User: My target is a DUF4367 domain-containing protein from Faecalibacterium. What kind of site does it offer this nanobody?

Target: IEMQLTYQMDGEPLEQLPNGYSDHYVPDGFERDYERGYDNEISFLHAYVDANDKSIFYYVDCSVIQDYGQIETFDNEHTVYERIKVGTADATLGTNNSGGRTGYVLVWEKDGISHTIIGKISREELLRIAESIS

Starting nanobody: DVQLVESGGGLVQAGGSLRLSCAASGFAINESLMYWGRQAPGKGREWVSGIKAFYGEMYYADSVKGRFTISRDNAKNTLYLQMNNLKPEDTALYYCARLDVWDGAKLYWGQGTQVTVSS

This is the structural model for those sequences.
Amino acid sequence: IEMQLTYQMDGEPLEQLPNGYSDHYVPDGFERDYERGYDNEISFLHAYVDANDKSIFYYVDCSVIQDYGQIETFDNEHTVYERIKVGTADATLGTNNSGGRTGYVLVWEKDGISHTIIGKISREELLRIAESIS
Amino acid sequence: DVQLVESGGGLVQAGGSLRLSCAASGFAINESLMYWGRQAPGKGREWVSGIKAFYGEMYYADSVKGRFTISRDNAKNTLYLQMNNLKPEDTALYYCARLDVWDGAKLYWGQGTQVTVSS
């Protein structure tokens, strides 16, 4: 099943992320991996790895949207997508079962910011992370 | 299986341009974090430019901002780096890399393509 993502204006255009904009919830047992992340005025990527099993990994990726109206098409051979809500925002949740452990991707836009959370964490923890972003 | 094959390197005079390609197989590039790195002789690896999974936001190291442009072609499953106004300090082995969150959380990269900028 083919998935399409489009950027739609959901608020005023931004020049930079709001001060302190970040994920504010980290599931128990996860540690920040600074080697694979980055931060600047318009975007961040925060990577986390399970302290006891380094193959369990997720990241949170937020960016100011600079290119509205784009359509992205995704190959979903290994990922099944569905529509859900993050707060009031429409979001797309992908479920991936390859590699022997279920993983998820969650993507949404709100207030001129694109959001992606992806990794091998439970759906419930992924949604808690998503709800913590402000 | 996952493969990343870089090409497009070569010898170019300062001020010139090159376009690097990274042909990917075994995964969809628009569903992974993809980036370019480089390593000059006798120096550590340097992060150059990345393109985010899904929404495709692009970011650049300060040393290349305004001169290099990353892009991807999802139909060809290929990552690109357009390098303009090249300088001798851009001389390095350039490699593309993929962060895989689905299968072992491993960083994959190719063998690289050499860029040599003569003064």
């Amino acid at each position: 099943i083919e998935m399409q993502l489009t950027y739609q204006m959901d608020g005023e255009p931004l020049e930079q992320l709001p001060n302190g904009y970040s994920d504010h919830y980290v599931p128990d047992g996860f540690e920040r991996d600074y080697e694979r992340g980055y931060d600047n005025e318009i975007s961040f990527l925060h990577a986390y790895v399970d302290a006891n099993d380094k193959s369990i990994f997720y990241y949170v990726d937020c960016s100011v949207i600079q290119d509205y109206g784009q359509i992205e098409t995704f190959d979903n051979e290994h990922t099944v997508y569905e529509r859900i809500k993050v707060g009031t925002a429409d979001a797309t949740l992908g479920t991936n079962n390859s590699g022997g452990r279920t993983g998820y991707v969650l993507v949404w836009e709100k207030d001129g910011i694109s959001h992606t959370i992806i990794g091998k964490i439970s759906r419930e923890e992924l949604l808690r992370i998503a709800e913590s972003i402000s | 299986d996952v493969q990343l094959v870089e090409s497009g390197g070569g010898l170019v005079q300062a001020g010139g341009s090159l376009r690097l390609s990274c042909a990917a197989s075994g995964f969809a590039i628009n569903e992974s974090l993809m980036y370019w790195g480089r390593q000059a002789p006798g120096k550590g690896r340097e992060w150059v430019s990345g393109i985010k999974a899904f929404y495709g936001e692009m970011y650049y190291a300060d040393s290349v901002k305004g001169r290099f442009t990353i892009s991807r072609d999802n139909a060809k499953n290929t990552l690109y780096l357009q390098m303009n106004n090249l300088k001798p300090e851009d001389t390095a082995l350039y490699y593309c890399a993929r962060l895989d969150v689905w299968d072992g959380a491993k960083l994959y990269w190719g063998q690289g393509t050499q860029v040599t900028v003569s003064s």

Model: The modelled site lies mostly on β-strands, with a few loop residues, and mixes aromatic, aliphatic and polar side chains. All structures and effects here come from a model's predictions of the interface, with no lab measurement. Numbering runs sequentially along each chain and follows no antibody scheme.

User: What happens with W102->N and D103->F in the nanobody's CDR3?

Model: This variant is strongly disfavored by the calculation relative to the start. Binder W102 lies against target N96, G103, Y104, V105 and I118, while binder D103 only grazes target K120. The variant cannot be placed reliably. Losing the broad indole ring is a plausible cause, though the two substitutions are not separated.

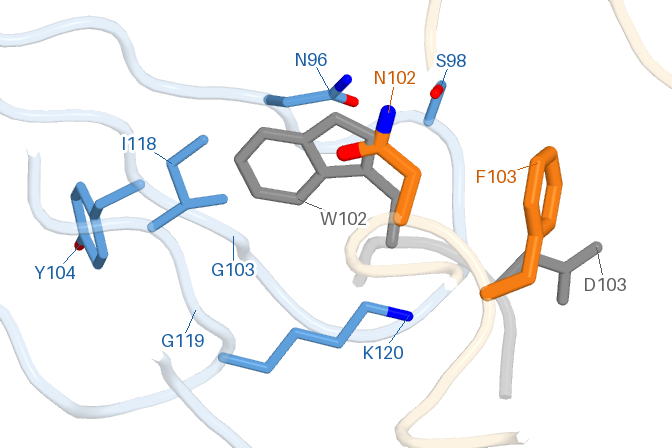
W102->N and D103->F near target N96, Y104, I118 and K120, with old side chains gray, new ones orange and target residues blue. Here and below, any dashes link polar atoms that lie close in one sampled model; the text follows the consensus of the predictions, so the two can differ.

User: What about Y55->N in CDR2?

Model: It ranks far lower than the start. The binder's tyrosine nestles among target L5, Y7, V107, W108 and S114 and hydrogen-bonds to the W108 backbone. Asparagine is probably too small and polar to fill that space, and its own contacts are uncertain.

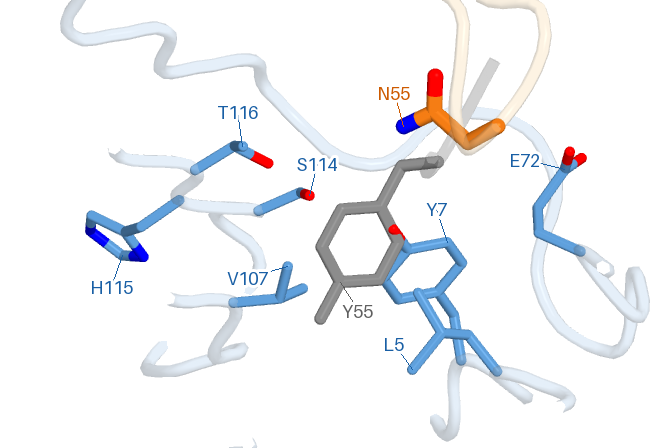
Y55->N beside target L5, Y7, V107 and S114.

User: And A53->P with F54->R, in the same loop?

Model: The predicted effect is strongly negative. Binder A53 makes little contact, but F54 rests on a hydrophobic patch around target F74, V105, V107 and I118. No dependable arrangement emerges for the variant. Burying a charge could be costly, and proline could also distort the loop.

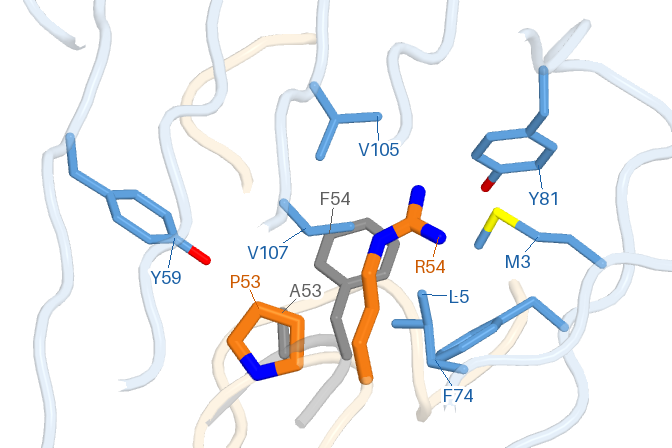
A53->P and F54->R laid onto the earlier design's pose, near target Y59, F74, V105 and V107.

User: How does Y59->S in CDR2 fare?

Model: It ranks about the same, so the start remains the best design so far. Binder Y59 leans on target Y38, which serine scarcely reaches, and binder K52 gains a hydrogen bond to target S43. The ring contact seems dispensable, or its loss is offset.

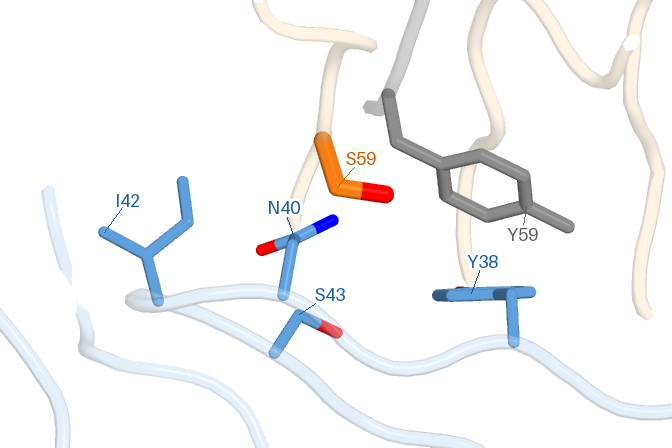
Binder Y59->S beside target Y38 and S43.

User: What does E31->Y do in CDR1?

Model: This variant is less likely to bind, by the model. Binder E31 sits against target F74. A tyrosine might seem a good neighbor for that ring, but the predicted complex is too uncertain for its contacts to explain the drop.

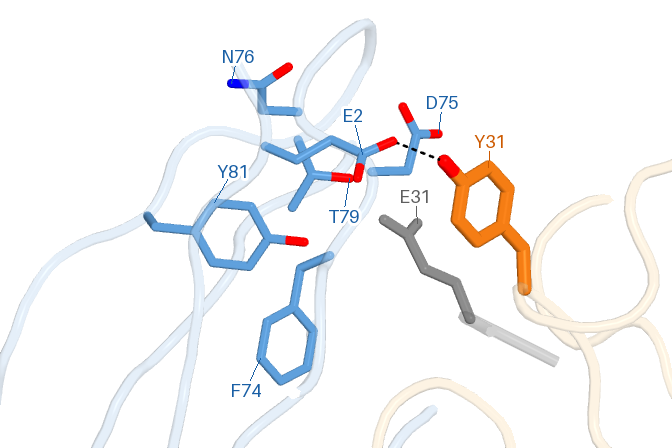
E31->Y near target F74, T79 and Y81.

User: And N30->G, next door?

Model: It is favored by the calculation and becomes the best design so far. Binder N30 touches target F74 and hydrogen-bonds to the target T73 backbone. Glycine gives up nearly all of that, while binder K52 gains a bond to target S43. That bond also appears with the neutral Y59->S, so it is an unlikely explanation by itself. Perhaps glycine lets CDR1 settle more comfortably.

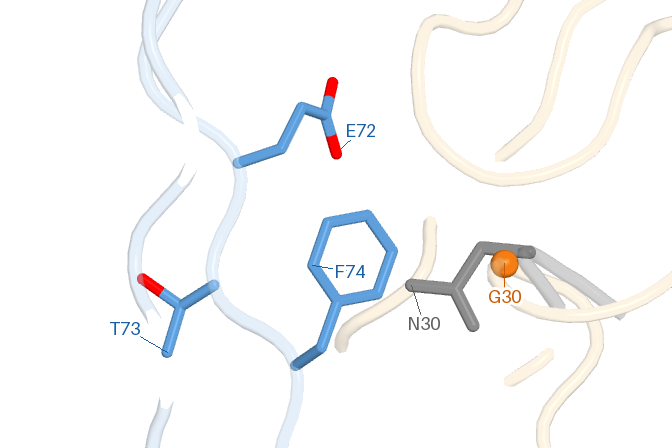
N30->G beside target E72, T73 and F74.

User: With G30 carried forward, what does W102->Y do?

Model: It ranks lower, so tryptophan stays. Tyrosine keeps the backbone hydrogen bond to target K120 and contact with target N96, G103 and I118, but loses Y104, V105 and G119. The bond from binder K52 to target S43 also goes. The smaller ring apparently covers too little of this surface.

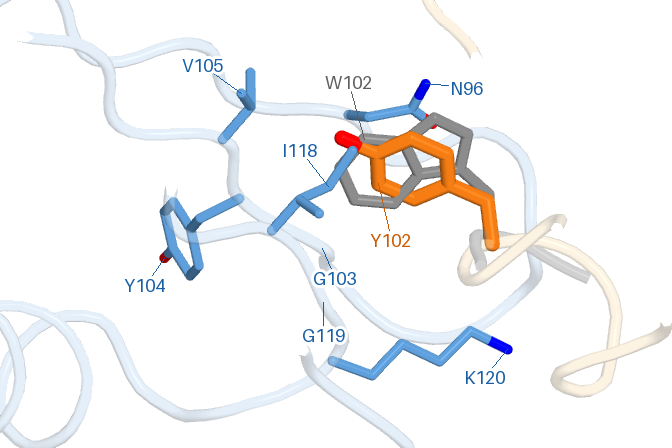
W102->Y against target N96, Y104, V105, I118 and G119.

User: What about F54->Y together with M58->T in CDR2?

Model: The predicted effect is positive, and both join the best design so far. Tyrosine retains phenylalanine's contacts with target M3, F74, V105 and V107, adds L5 and Y81, and hydrogen-bonds to Y81. Binder M58 only brushes target Q66, and threonine has no lasting contact. A hydroxyl finding a partner at the patch's edge is an appealing explanation, but neither substitution is tested alone.

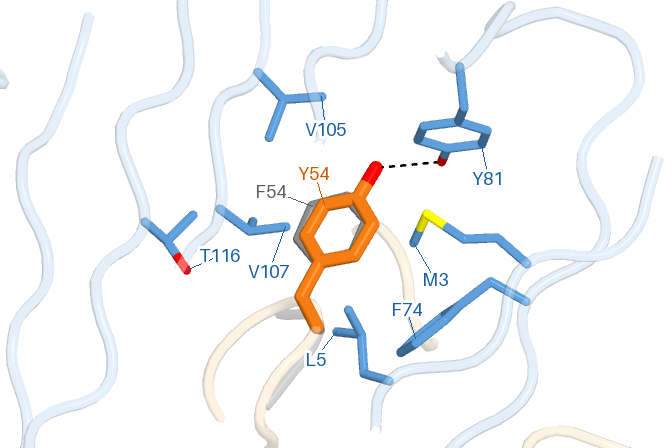
F54->Y among target M3, L5, F74, Y81 and V107.

User: How do G30->Y in CDR1 and D103->R in CDR3 compare with that?

Model: The pair ranks far lower and is not kept. Binder Y30 now meets target F74 and D75, bonding to the D75 backbone, while position 103 stays peripheral. Binder E31 trades its hydrogen bond to target Y81 for one to T79, and binder W102 loses target G119. The added bulk may shift neighboring contacts, though either substitution could be responsible.

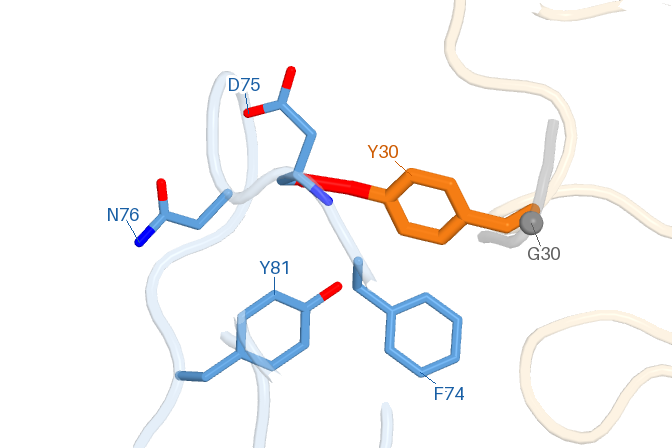
G30->Y near target F74, D75 and Y81.

User: And L33->W in CDR1 with Y54->E?

Model: By the model, this variant is much less likely to bind. Binder L33 rests against target L45 and Y59, and binder Y54 fills the hydrophobic patch. With both replaced, placement is unreliable. Tryptophan may be too large, glutamate may resist burial, or both.

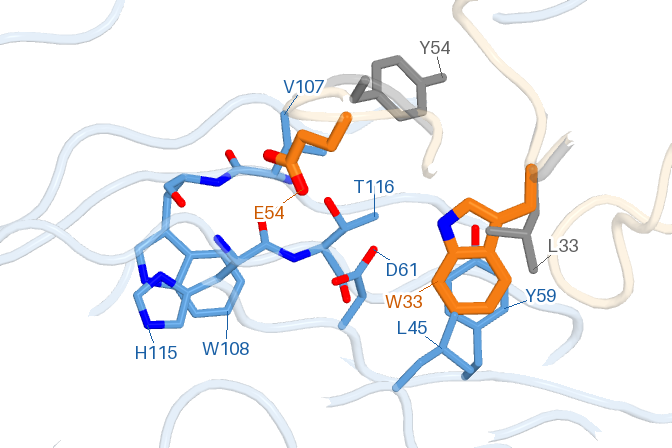
L33->W and Y54->E laid onto the earlier design's pose, near target L45, Y59 and V107.

User: What about Y54->K with Y55->H?

Model: The calculation strongly disfavors them. The two binder tyrosines cover a largely nonpolar stretch including target L5, Y7, F74 and V107. Charged lysine and the smaller, more polar histidine presumably match it poorly, although there is no trustworthy structure to show how.

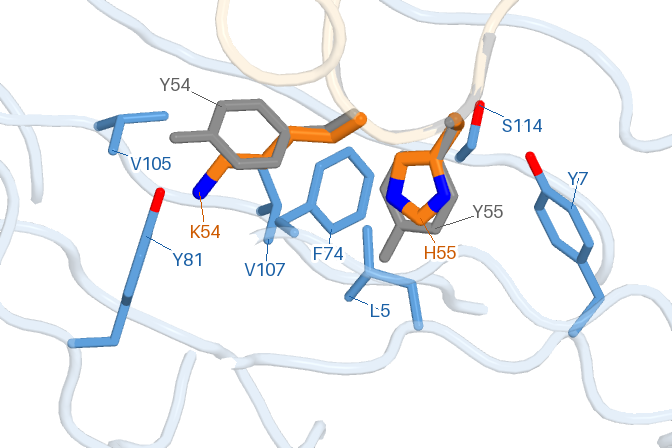
Y54->K and Y55->H laid onto the earlier design's pose, near target L5, Y7, F74 and V107.

User: How does A28->T in CDR1 fare?

Model: The predicted effect is about neutral, and alanine stays. Binder A28 just skims target D75, and threonine makes no consistent contact, as suits a position at the rim.

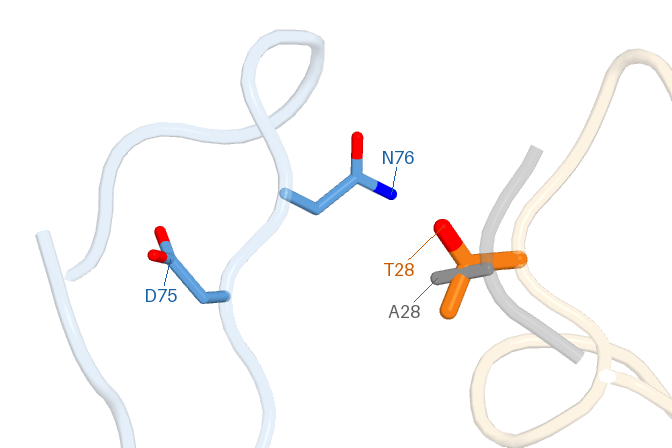
A28->T near target D75 and N76.

User: And K52->I in CDR2 with G104->N in CDR3?

Model: This variant ranks far below the best design so far. Binder K52 forms a salt bridge with target D61 and hydrogen-bonds to target Y38, S43, S63 and the backbones of F44 and C62. Binder G104 lightly contacts target K54 and S55. The new contacts are uncertain, but isoleucine cannot supply lysine's polar network. Asparagine might also strain CDR3, so the cause may be shared.

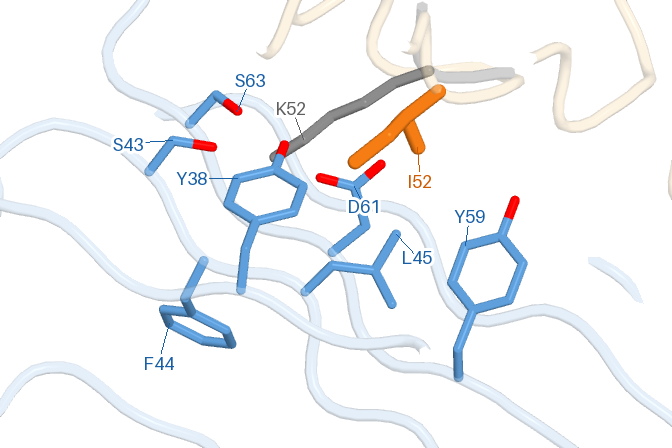
K52->I laid onto the earlier design's pose, among target Y38, S43, D61 and S63.

User: What does A105->G do in CDR3?

Model: The variant is more likely to bind, by the model, and becomes the best design so far. Glycine loses alanine's contact with target F57 but keeps the backbone hydrogen bond to target R36. Binder L99 now reaches R36 too, and the backbone of binder G104 bonds to R36 and to the target S55 backbone. Removing the methyl group may let the loop lie closer.

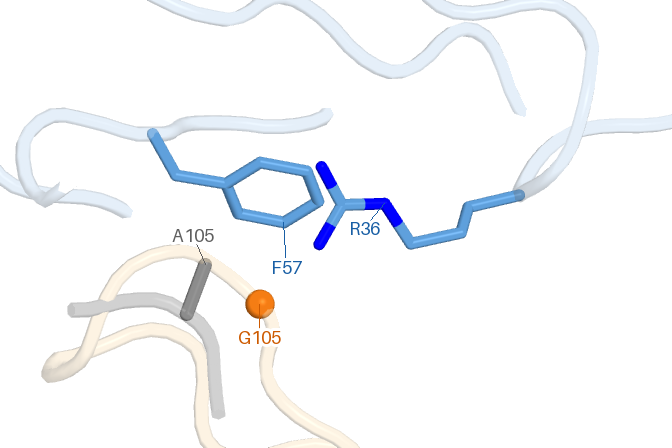
A105->G beside target R36 and F57.

User: With G105 in place, what about Y54->I?

Model: The predicted effect is large and negative. Isoleucine still touches target F74 and V107 but loses M3, L5, V105 and Y81, including the hydrogen bond. Binder Y55 also loses its packing against target W108 and its bond to the E109 backbone. This single substitution suggests that hydrophobicity is not enough, and that the patch suits a ring's reach and flat shape.

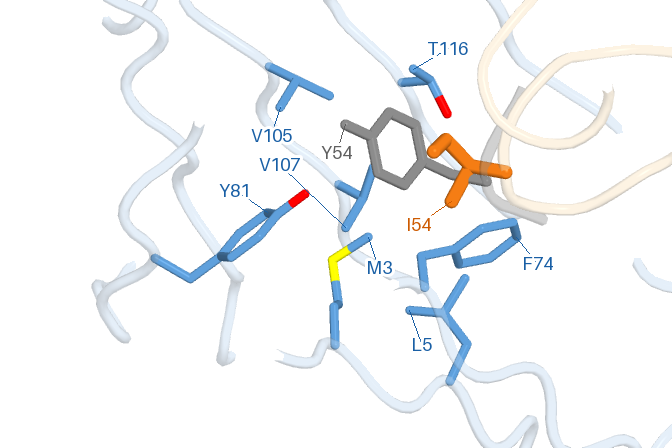
Y54->I among target M3, L5, F74, Y81 and V107.

User: And G30->K with D103->L?

Model: The pair is heavily disfavored by the calculation. Binder K30 adds a hydrogen bond to the target T73 backbone, while leucine, like aspartate, hardly meets target S55. Binder Y54 loses target M3 and L5, and binder E57 loses its bond to target Y7. One or both substitutions may pull CDR2 out of position.

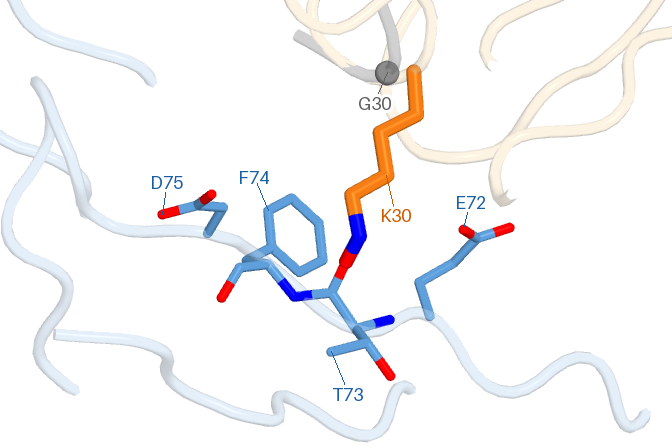
G30->K near target E72, T73 and F74.

User: Which design ranks highest overall?

Model: The one carrying N30->G, F54->Y, M58->T and A105->G. It ranks far higher than the start, and its interface is confidently predicted.

Its sequence: DVQLVESGGGLVQAGGSLRLSCAASGFAIGESLMYWGRQAPGKGREWVSGIKAYYGETYYADSVKGRFTISRDNAKNTLYLQMNNLKPEDTALYYCARLDVWDGGKLYWGQGTQVTVSS

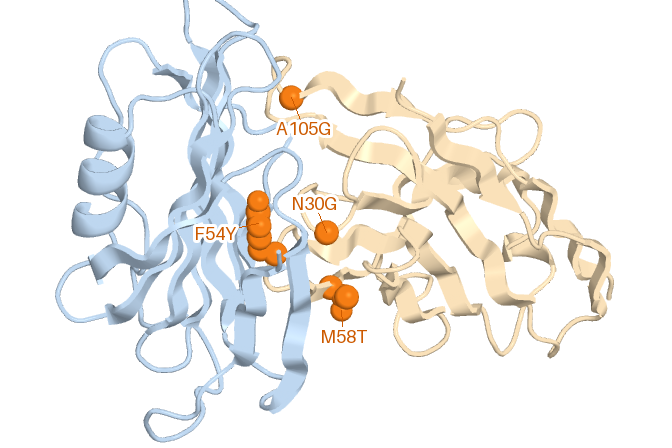
The whole final complex, with the target pale blue, the binder pale orange and side chains that differ from the start as orange spheres.

User: So what does this target want from a binder?

Model: The predictions favor aromatic anchors in CDR2 and CDR3. Binder Y54 fills the patch around target F74 and V107 while bonding to Y81, binder Y55 lies by target L5 and Y7, and binder W102 covers the surface around target Y104 and I118. Lysine at binder position 52 suits the polar cluster around target D61. Binder L33, L99 and V101 add nonpolar contact, and E31, E57, R72 and N74 add polar bonds, though most of these are not varied.

They also favor glycine at binder positions 30 and 105, where loop fit seems to matter more than side-chain contact, while positions 28 and 59 tolerate the substitutions tried. Avoid shrinking the aromatic anchors or making position 54 aliphatic. On the less direct evidence of paired substitutions, also avoid charge at binder position 54, a hydrophobic residue at 52, and bulky replacements at 30 or 103, even when they add a contact.